Side-chain substitutions in a nanobody directed at the GIY-YIG domain of iridovirus protein 019R

The site considered here, on the GIY-YIG domain of the uncharacterized protein 019R from Invertebrate iridescent virus 6, places acidic side chains and a polar loop beside a small hydrophobic patch. A binder must cover the patch without leaving the neighbouring polar groups stripped of water and short of partners. All structures and changes in binding described here are computational predictions rather than experimental observations.

Target sequence: KIGYIYAIENNLNDEVYIGSTLRTIEERFSEHKASARRRPTCTFHKFMSLHGIEHFKIIELKKIEVNSFFELQALEESYIRDYGSLNTI

Starting nanobody (VHH): QVQLVESGGGLVQPGGSLRLSCAASGSIGYILTMGWYRQAPGEQRESVASMKSSGTTNYADSVKGRFTISRDNAKNTVALQMNSLKPEDTAVYYCHARIRWGRTATDYWGQGTQVTVSS

Structure prediction before any mutation:
């Protein structure tokens, strides 16, 4: 399986959200935007909704072959620890 | 430890062009922003141009339309194309990077490269 670690940045400040997906990062980004528009229940989606979705961009950080979703999630957690700021709000 | 290495400064006539380059090397966290500051004799250091890894740019009003910043995230490099140079652009130009390590973002600076615009 091919997984991706991604970052979502914004043009307003230095906050960064780290995530992962087994699909394309563009599909995942569309899901984040839809959640922020329709039902922003988590901290990140509330942040997107408050500041305007158009201010955000997604960037691929890592493309990696993984044996399971758990393997991807473990890598994501290390990236969140090292680089994420909106993941902890 | 992060090192920022600038190149491309020099002496140029008014109306001329220079291209500054900077590469970040070493143990590099997440580079939020790369950019350029400058300091003329007797003046405070001022921001010239910056670019986030997403491509978002910011320019000082005094250089808009004349200077263009570009960034290569894969190589951890930033460049500044300076066109239509004026004597007022004479300064030491410093590469800048703001790098995130966990919850902390830290600013790093190059040693500076002299740009002199004189007839």
């Amino acid at each position: 399986k091919i997984g991706y670690i991604y970052a979502i940045e914004n043009n307003l400040n230095d906050e960064v959200y780290i995530g992962s997906t087994l699909r394309t990062i563009e599909e995942r980004f569309s899901e984040h935007k839809a959640s922020a528009r329709r039902r922003p229940t988590c901290t990140f989606h509330k942040f997107m909704s408050l500041h305007g979705i158009e201010h955000f961009k997604i960037i691929e950080l890592k493309k990696i072959e993984v044996n399971s979703f758990f393997e991807l999630q473990a890598l994501e957690e290390s990236y969140i620890r090292d680089y994420g700021s909106l993941n902890t709000i | 430890q992060v090192q920022l290495v600038e190149s491309g400064g020099g002496l140029v006539q008014p109306g001329g062009s220079l291209r500054l380059s900077c590469a970040a090397s070493g143990s590099i966290g997440y580079i939020l922003t790369m950019g350029w500051y400058r300091q003329a004799p007797g003046e405070q250091r001022e921001s010239v141009a910056s670019m986030k890894s997403s491509g978002t740019t910011n320019y000082a009003d005094s250089v808009k339309g004349r200077f263009t910043i570009s960034r290569d995230n894969a190589k951890n490099t930033v460049a500044l194309q300076m066109n239509s140079l004026k004597p007022e652009d004479t300064a030491v130009y410093y590469c800048h990077a703001r790098i995130r390590w966990g919850r902390t973002a830290t600013d790093y600076w190059g040693q500076g490269t002299q740009v002199t615009v004189s007839s």

Residues are numbered sequentially along each chain, not by an antibody convention. The nanobody initially engages the target through all three CDR loops. Each mutant is built from and compared with the best design so far, called the reference. Substitutions are always in the nanobody.

Mutant 1. Ser54→Glu alters a CDR2 residue that hydrogen-bonds to target Glu9 through both backbone and side chain and rests against target Lys57. The mutant underperforms the reference in silico. Its binding mode is uncertain, but a new carboxylate beside Glu9 plausibly causes repulsion that Lys57 cannot offset.

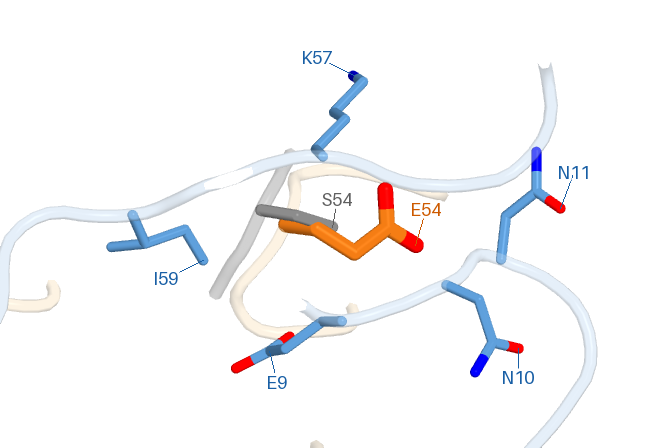
Ser54→Glu near target Glu9 and Lys57, with the old side chain in gray, the new one in orange and target residues in blue. Dashes in these pictures mark polar contacts in a single prediction; the text goes by what most predictions agree on, which may be fewer bonds.

Mutant 2. Lys52→Arg exchanges the CDR2 lysine that donates hydrogen bonds to the backbone of target Asn10 and Asn13. By the score the two designs are about level, and the reference is retained. The charge is conserved, but with no reliable model of the complex it is unclear what the arginine touches.

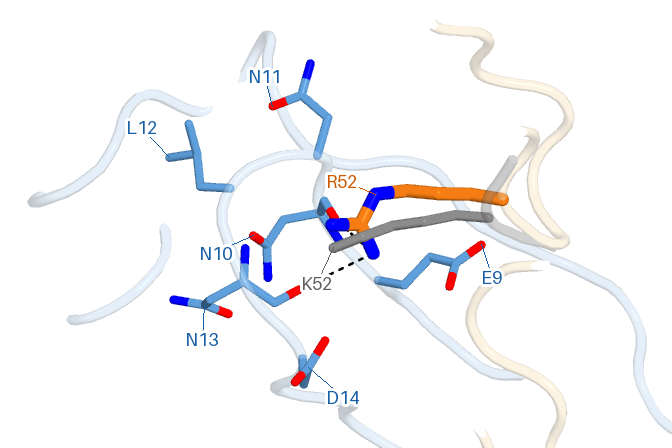
Lys52→Arg beside the target segment from Glu9 to Asp14.

Mutant 3. Leu32→Phe + Ser54→Met changes a CDR1 leucine lying against target Asp14, together with the serine that contacts target Glu9 and Lys57. This mutant outperforms the reference in silico and replaces it. Phe32 covers target Glu9, Asp14 and Val16. Met54 lies along target Glu9, Asn10, Asn11 and Lys57, making backbone hydrogen bonds to Glu9 and Lys57. Elsewhere, the nanobody's Tyr30 gains contact with Val16, its Trp101 meets Tyr83, and its Gly29 backbone bonds to Tyr83. Tyr30 no longer packs against Glu9, and the salt bridge from nanobody Arg98 to Asp14 disappears. Broader surface burial probably outweighs these losses, although neither substitution can be credited separately.

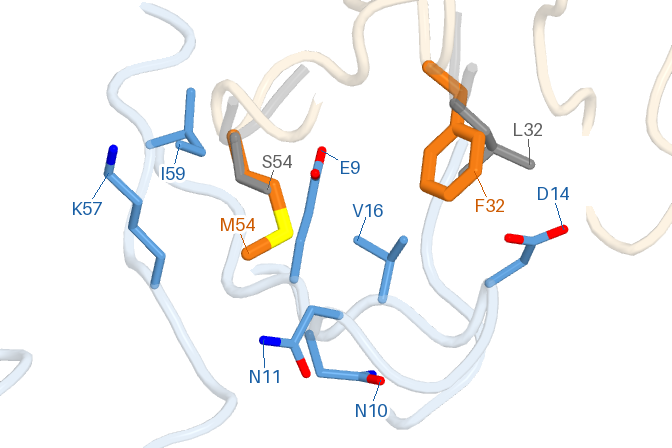
Leu32→Phe + Ser54→Met with target Glu9, Asn10, Asn11, Asp14, Val16 and Lys57.

Mutant 4. In Ile28→Tyr + Arg100→Val, the CDR1 isoleucine only grazes target Tyr83, while the CDR3 arginine hydrogen-bonds to the backbone of target Asp14. The pair is far inferior by the score, and no dependable structure emerges. Valine cannot supply the arginine's hydrogen bond, but the bulkier tyrosine may also contribute.

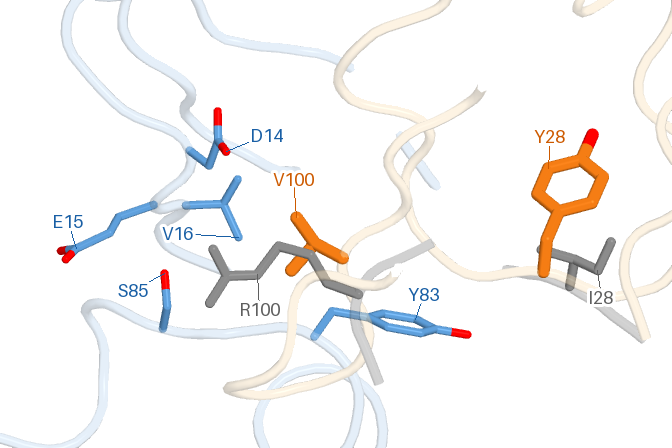
Ile28→Tyr + Arg100→Val with target Asp14, Val16 and Tyr83.

Mutant 5. Trp101→Arg replaces the CDR3 indole that leans on target Tyr83. The result underperforms in silico, and its placement on the target is unresolved. A broad aromatic face probably suits Tyr83 better than a flexible cation, even with the target's acidic Asp82 nearby.

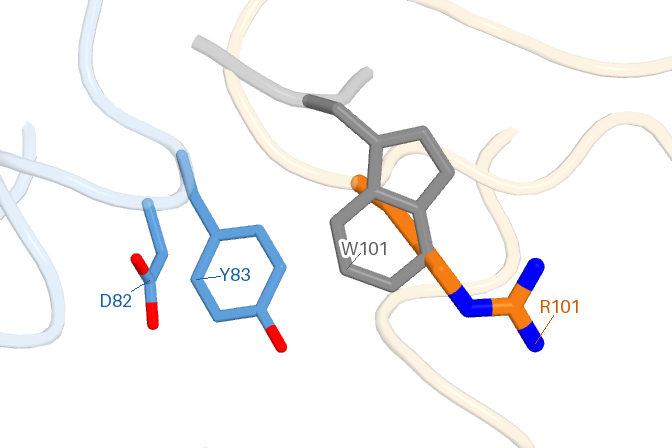
Trp101→Arg next to target Asp82 and Tyr83.

Mutant 6. Gly102→Asp adds a side chain where CDR3 makes a backbone-to-backbone hydrogen bond with target Asp82. The mutant underperforms by a wide margin in silico. No pose can be trusted, but the close backbone approach may require glycine's small size or flexibility, and the added charge could repel Asp82.

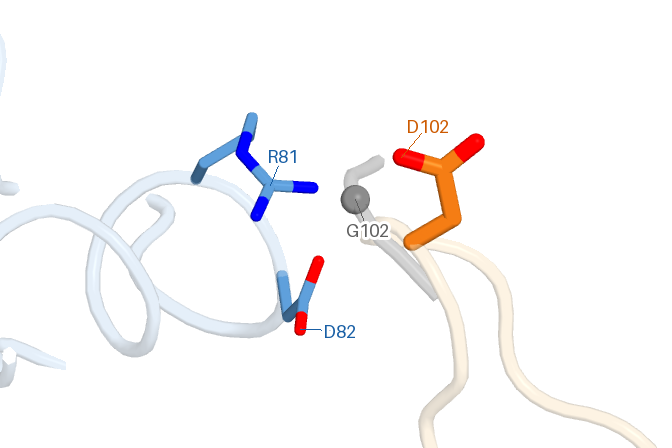
Gly102→Asp beside target Arg81 and Asp82.

Mutant 7. Met54→Leu substitutes one hydrophobic residue for another where CDR2 lies across target Glu9, Asn10, Asn11 and Lys57. By the score, leucine is markedly inferior. The geometry is uncertain, though a shorter, branched side chain may be unable to follow the surface as methionine does.

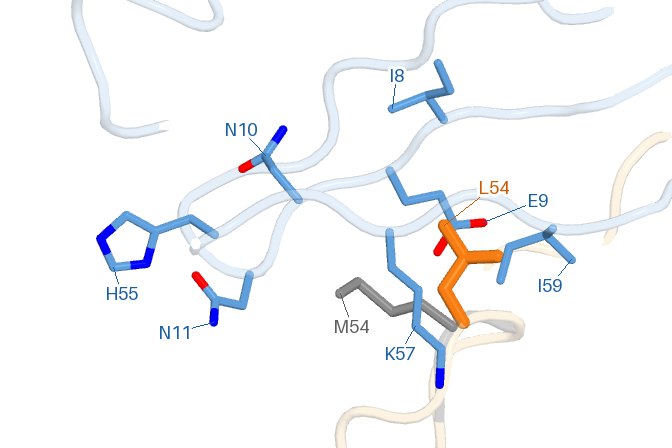
Met54→Leu overlaid on the earlier design's pose, with target Glu9, Asn10, Asn11 and Lys57.

Mutant 8. Met54→His presents an imidazole to the same target residues, from Glu9 to Asn11 and Lys57. It greatly underperforms the reference in silico and yields no convincing complex. A rigid ring may fit poorly here despite its capacity for hydrogen bonding.

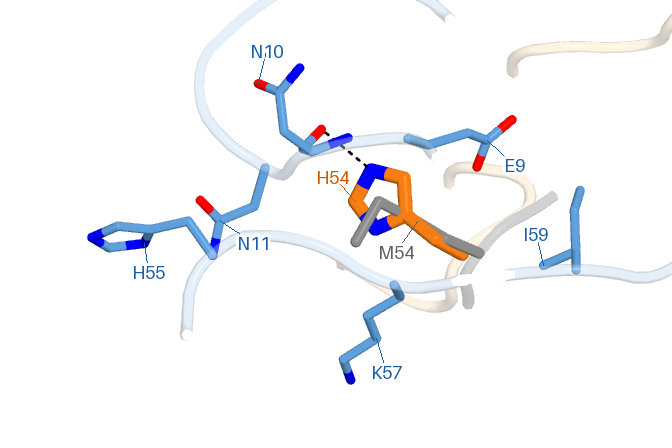
Met54→His among target Glu9, Asn10, Asn11, His55 and Lys57.

Mutant 9. Tyr30→Met + Lys52→Arg involves two loops. The CDR1 tyrosine contacts target Ala7, Val16, Leu61 and Tyr83 and hydrogen-bonds to Glu9, while the lysine bonds to the target backbone at Asn10 and Asn13. The combination is far inferior by the score, with no secure pose. Since Lys52→Arg alone was neutral in an earlier background, loss of the tyrosine is the likelier cause, though this is not isolated.

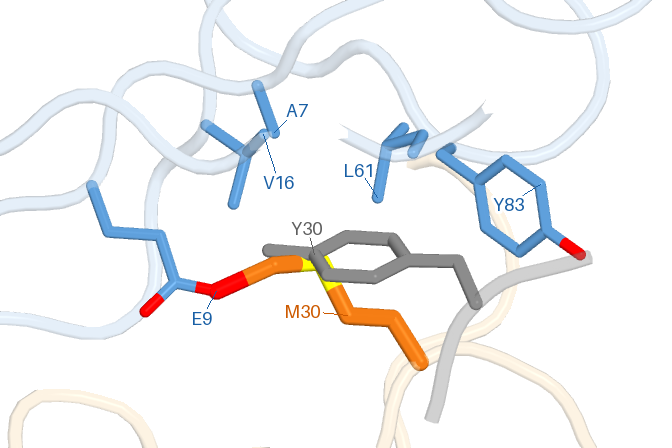
Tyr30→Met with target Ala7, Glu9, Val16, Leu61 and Tyr83.

Mutant 10. Met54→Asn places a short amide where methionine spans target Glu9, Asn10, Asn11 and Lys57. In silico it underperforms heavily, and its contacts cannot be assigned. With leucine and histidine also faring badly, methionine's long, unbranched, uncharged chain appears to matter more than polarity or hydrophobicity alone.

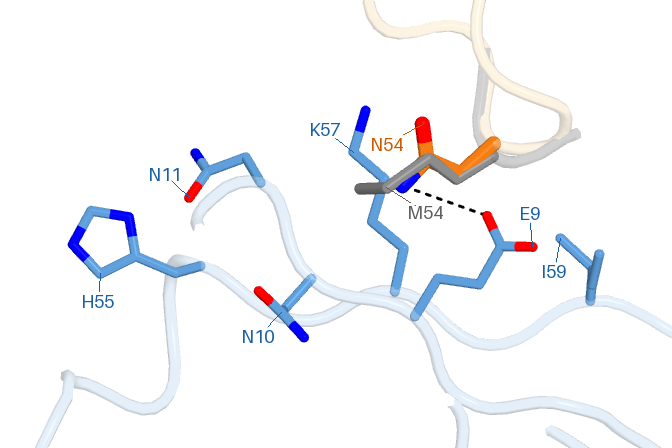
Met54→Asn near target Glu9, Asn10, Asn11 and Lys57.

Mutant 11. Arg100→Ile removes the guanidinium that bonds to the backbone of target Asp14. This single substitution is strongly inferior by the score. Although the complex is poorly defined, the result suggests that this acidic loop needs a long hydrogen-bond donor, and that losing the arginine could suffice to explain mutant 4.

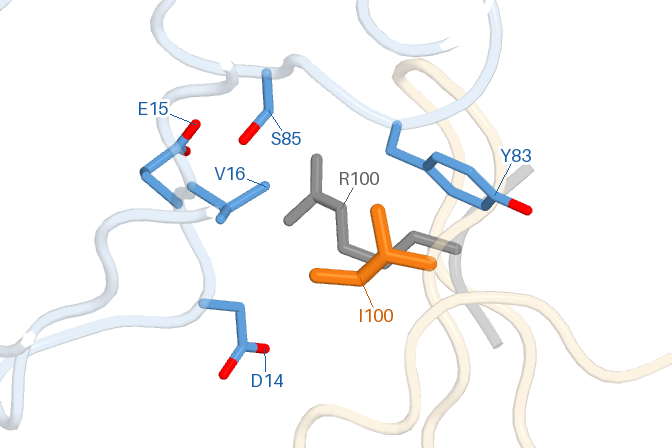
Arg100→Ile with target Asp14, Glu15, Val16 and Tyr83.

Mutant 12. Tyr30→Val + Gly102→Tyr changes both the ring that covers the target's hydrophobic patch and the glycine paired with the backbone of target Asp82. The double mutant underperforms severely in silico and has no reliable pose. Valine may leave the patch underfilled and tyrosine may crowd the backbone contact, but the two effects cannot be separated.

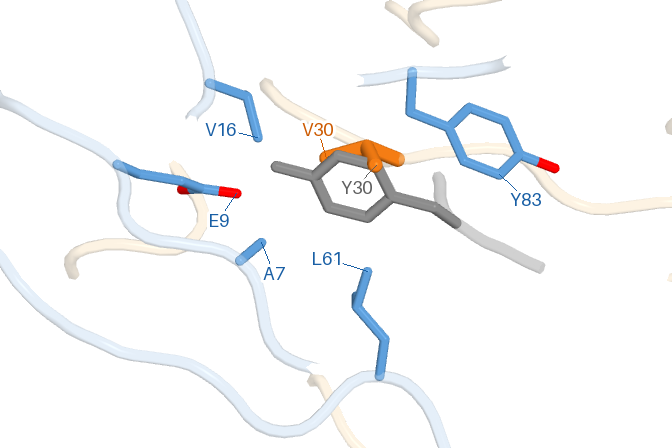
Tyr30→Val with target Ala7, Glu9, Val16, Leu61 and Tyr83.

Mutant 13. Ser53→Ala deletes a CDR2 hydroxyl that hydrogen-bonds to target Glu9. The mutant is superior by the score and becomes the reference. Ala53 makes only slight contact with target Glu9 and Ile59, so the contacts do not readily explain the gain. Possibly a methyl group is easier to bury beside Ile59, while Glu9 still has other partners.

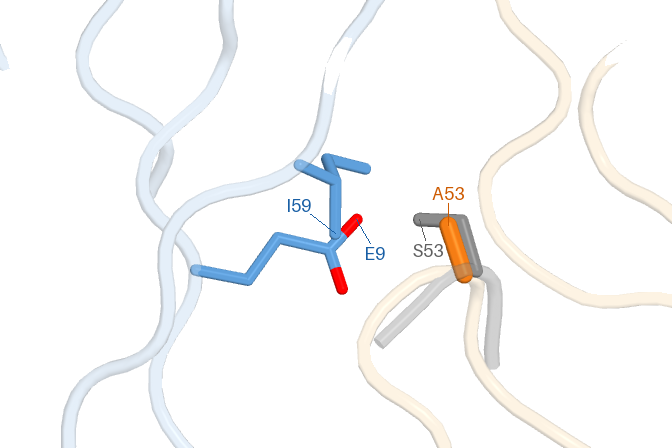
Ser53→Ala beside target Glu9 and Ile59.

Mutant 14. Ala53→Leu enlarges the side chain that just brushes target Glu9 and Ile59. Leucine underperforms alanine by a large margin in silico. The structure is uncertain, but the order of alanine, then serine, then leucine suggests a space that admits only a small residue.

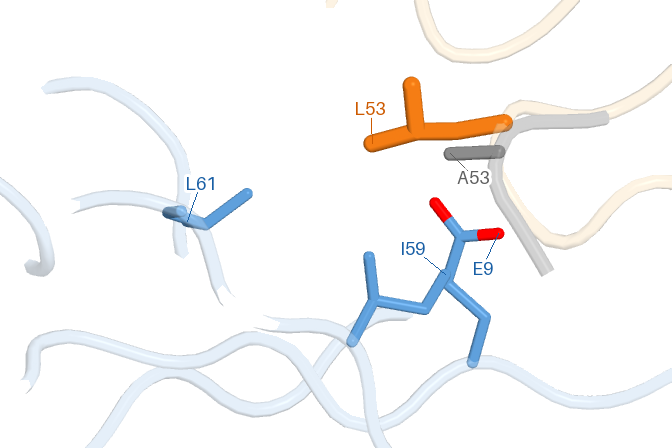
Ala53→Leu with target Glu9, Ile59 and Leu61.

Mutant 15. Lys52→Arg is now made in the reference carrying Phe32, Ala53 and Met54, where the lysine still bonds to the backbone of target Asn10 and Asn13. The mutant greatly outperforms the reference in silico and is carried forward. Arg52 keeps the bond to Asn10, gives up that to Asn13 and forms a salt bridge with target Glu9. In CDR3, Arg100 adds packing and a salt bridge with target Asp14, and Trp101 gains contact with target Asp82. The contrast with mutant 2 shows a dependence on context. Removing the serine hydroxyls at positions 53 and 54 may have freed Glu9 to pair with the guanidinium.

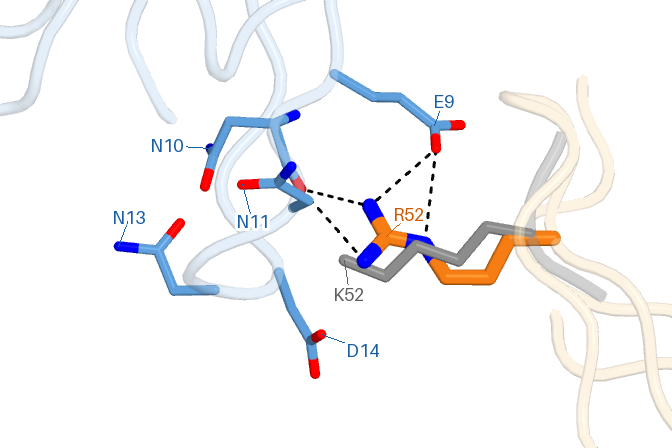
Lys52→Arg with target Glu9, Asn10, Asn11, Asn13 and Asp14.

Mutant 16. Arg52→Phe + Arg100→Tyr puts aromatic rings in place of the arginines that form salt bridges with target Glu9 and Asp14, respectively. By the score the mutant is far inferior, and no credible binding mode is found. Both carboxylates would lose their charged partners, a likely cause, although the share of each substitution is unknown.

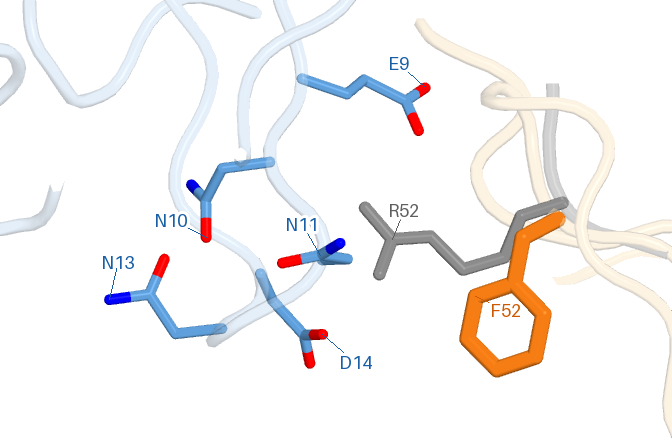
Arg52→Phe overlaid on the earlier design's pose, with target Glu9, Asn10, Asn13 and Asp14.

Mutant 17. Tyr30→Met + Gly102→Arg replaces the tyrosine that bridges the target's hydrophobic patch and Glu9, along with the glycine bonded to target Asp82. It underperforms drastically in silico, leaving the pose in doubt. Any attraction between the arginine and Asp82 appears insufficient to make up for losing the ring, the glycine or both.

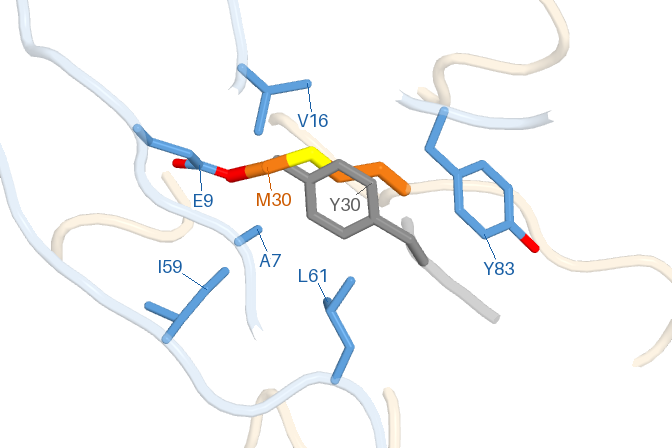
Tyr30→Met with target Ala7, Glu9, Val16, Ile59, Leu61 and Tyr83.

Mutant 18. Tyr30→Thr retains a hydroxyl but removes the ring that contacts target Ala7, Val16, Leu61 and Tyr83. Threonine is much inferior by the score. Its position is not reliably modelled, but it is probably too short either to fill the patch or to reach target Glu9.

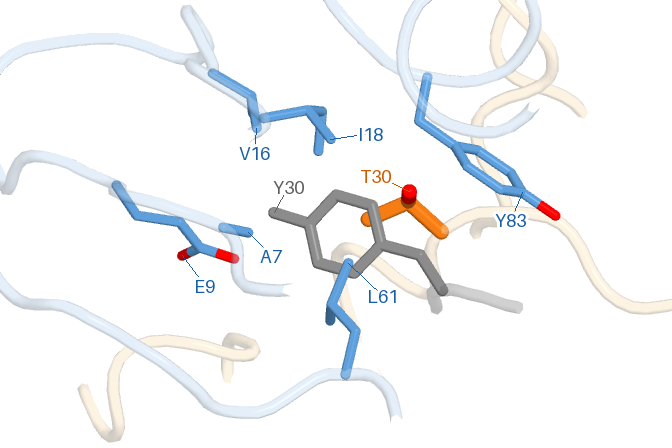
Tyr30→Thr overlaid on the earlier design's pose, with target Ala7, Glu9, Val16, Leu61 and Tyr83.

Mutant 19. Tyr30→Gln offers a longer polar side chain in place of the ring on that patch and the hydroxyl bonded to target Glu9. The mutant underperforms sharply in silico, with no well-supported pose. An amide could donate a hydrogen bond but presumably cannot reproduce the aromatic packing.

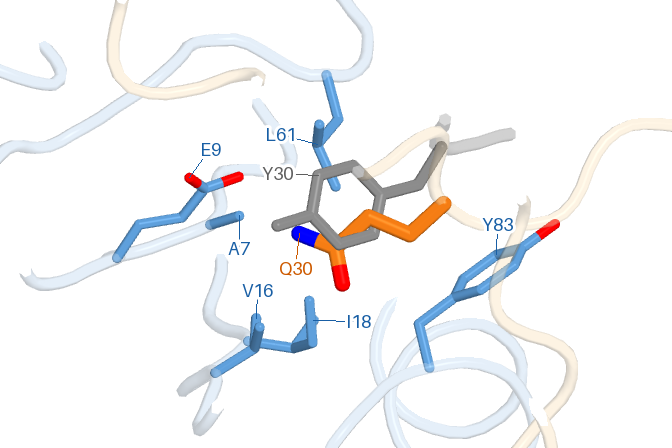
Tyr30→Gln overlaid on the earlier design's pose, with target Ala7, Glu9, Val16, Leu61 and Tyr83.

The best design overall is mutant 15, which differs from the starting nanobody by Leu32→Phe + Lys52→Arg + Ser53→Ala + Ser54→Met. It is far superior to the start by the score, and its interface is predicted with confidence.

Final nanobody: QVQLVESGGGLVQPGGSLRLSCAASGSIGYIFTMGWYRQAPGEQRESVASMRAMGTTNYADSVKGRFTISRDNAKNTVALQMNSLKPEDTAVYYCHARIRWGRTATDYWGQGTQVTVSS

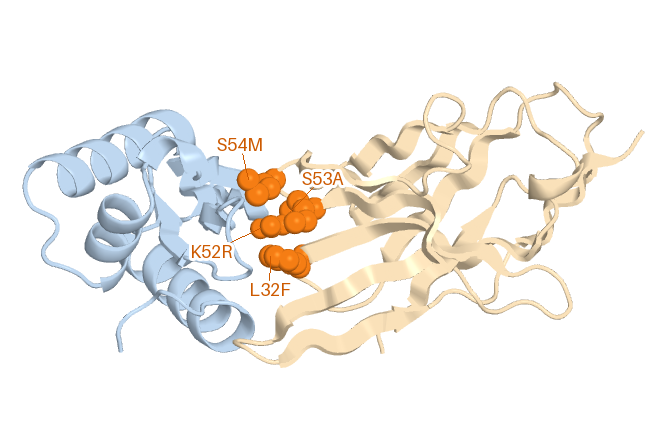
The whole final complex, with the target in pale blue, the nanobody in pale orange and side chains that differ from the start as orange spheres.

For this target, the predictions favor aromatic coverage of the hydrophobic patch, flanked by arginines that pair with the acidic residues. In CDR1, Tyr30 covers target Ala7, Val16, Leu61 and Tyr83 while bonding to Glu9, and every mutant lacking it fares far worse. Phe32 extends the coverage to target Asp14, though it was gained only together with Met54. In CDR2, the preferred arrangement is Arg52 paired with target Glu9, a small alanine at position 53 and a flexible methionine at 54. The arginine's advantage appears only once these neighbours and Phe32 are present. In CDR3, Arg100 pairs with target Asp14, Trp101 lies on Asp82 and Tyr83, and Gly102 makes the backbone bond to Asp82.

The predictions disfavor new acidic groups near target Glu9 or Asp82, bulk at nanobody position 53, branched or ring side chains at 54, an added side chain at 102, and replacement of Tyr30, Arg100 or Trp101 with residues that cannot keep their contacts.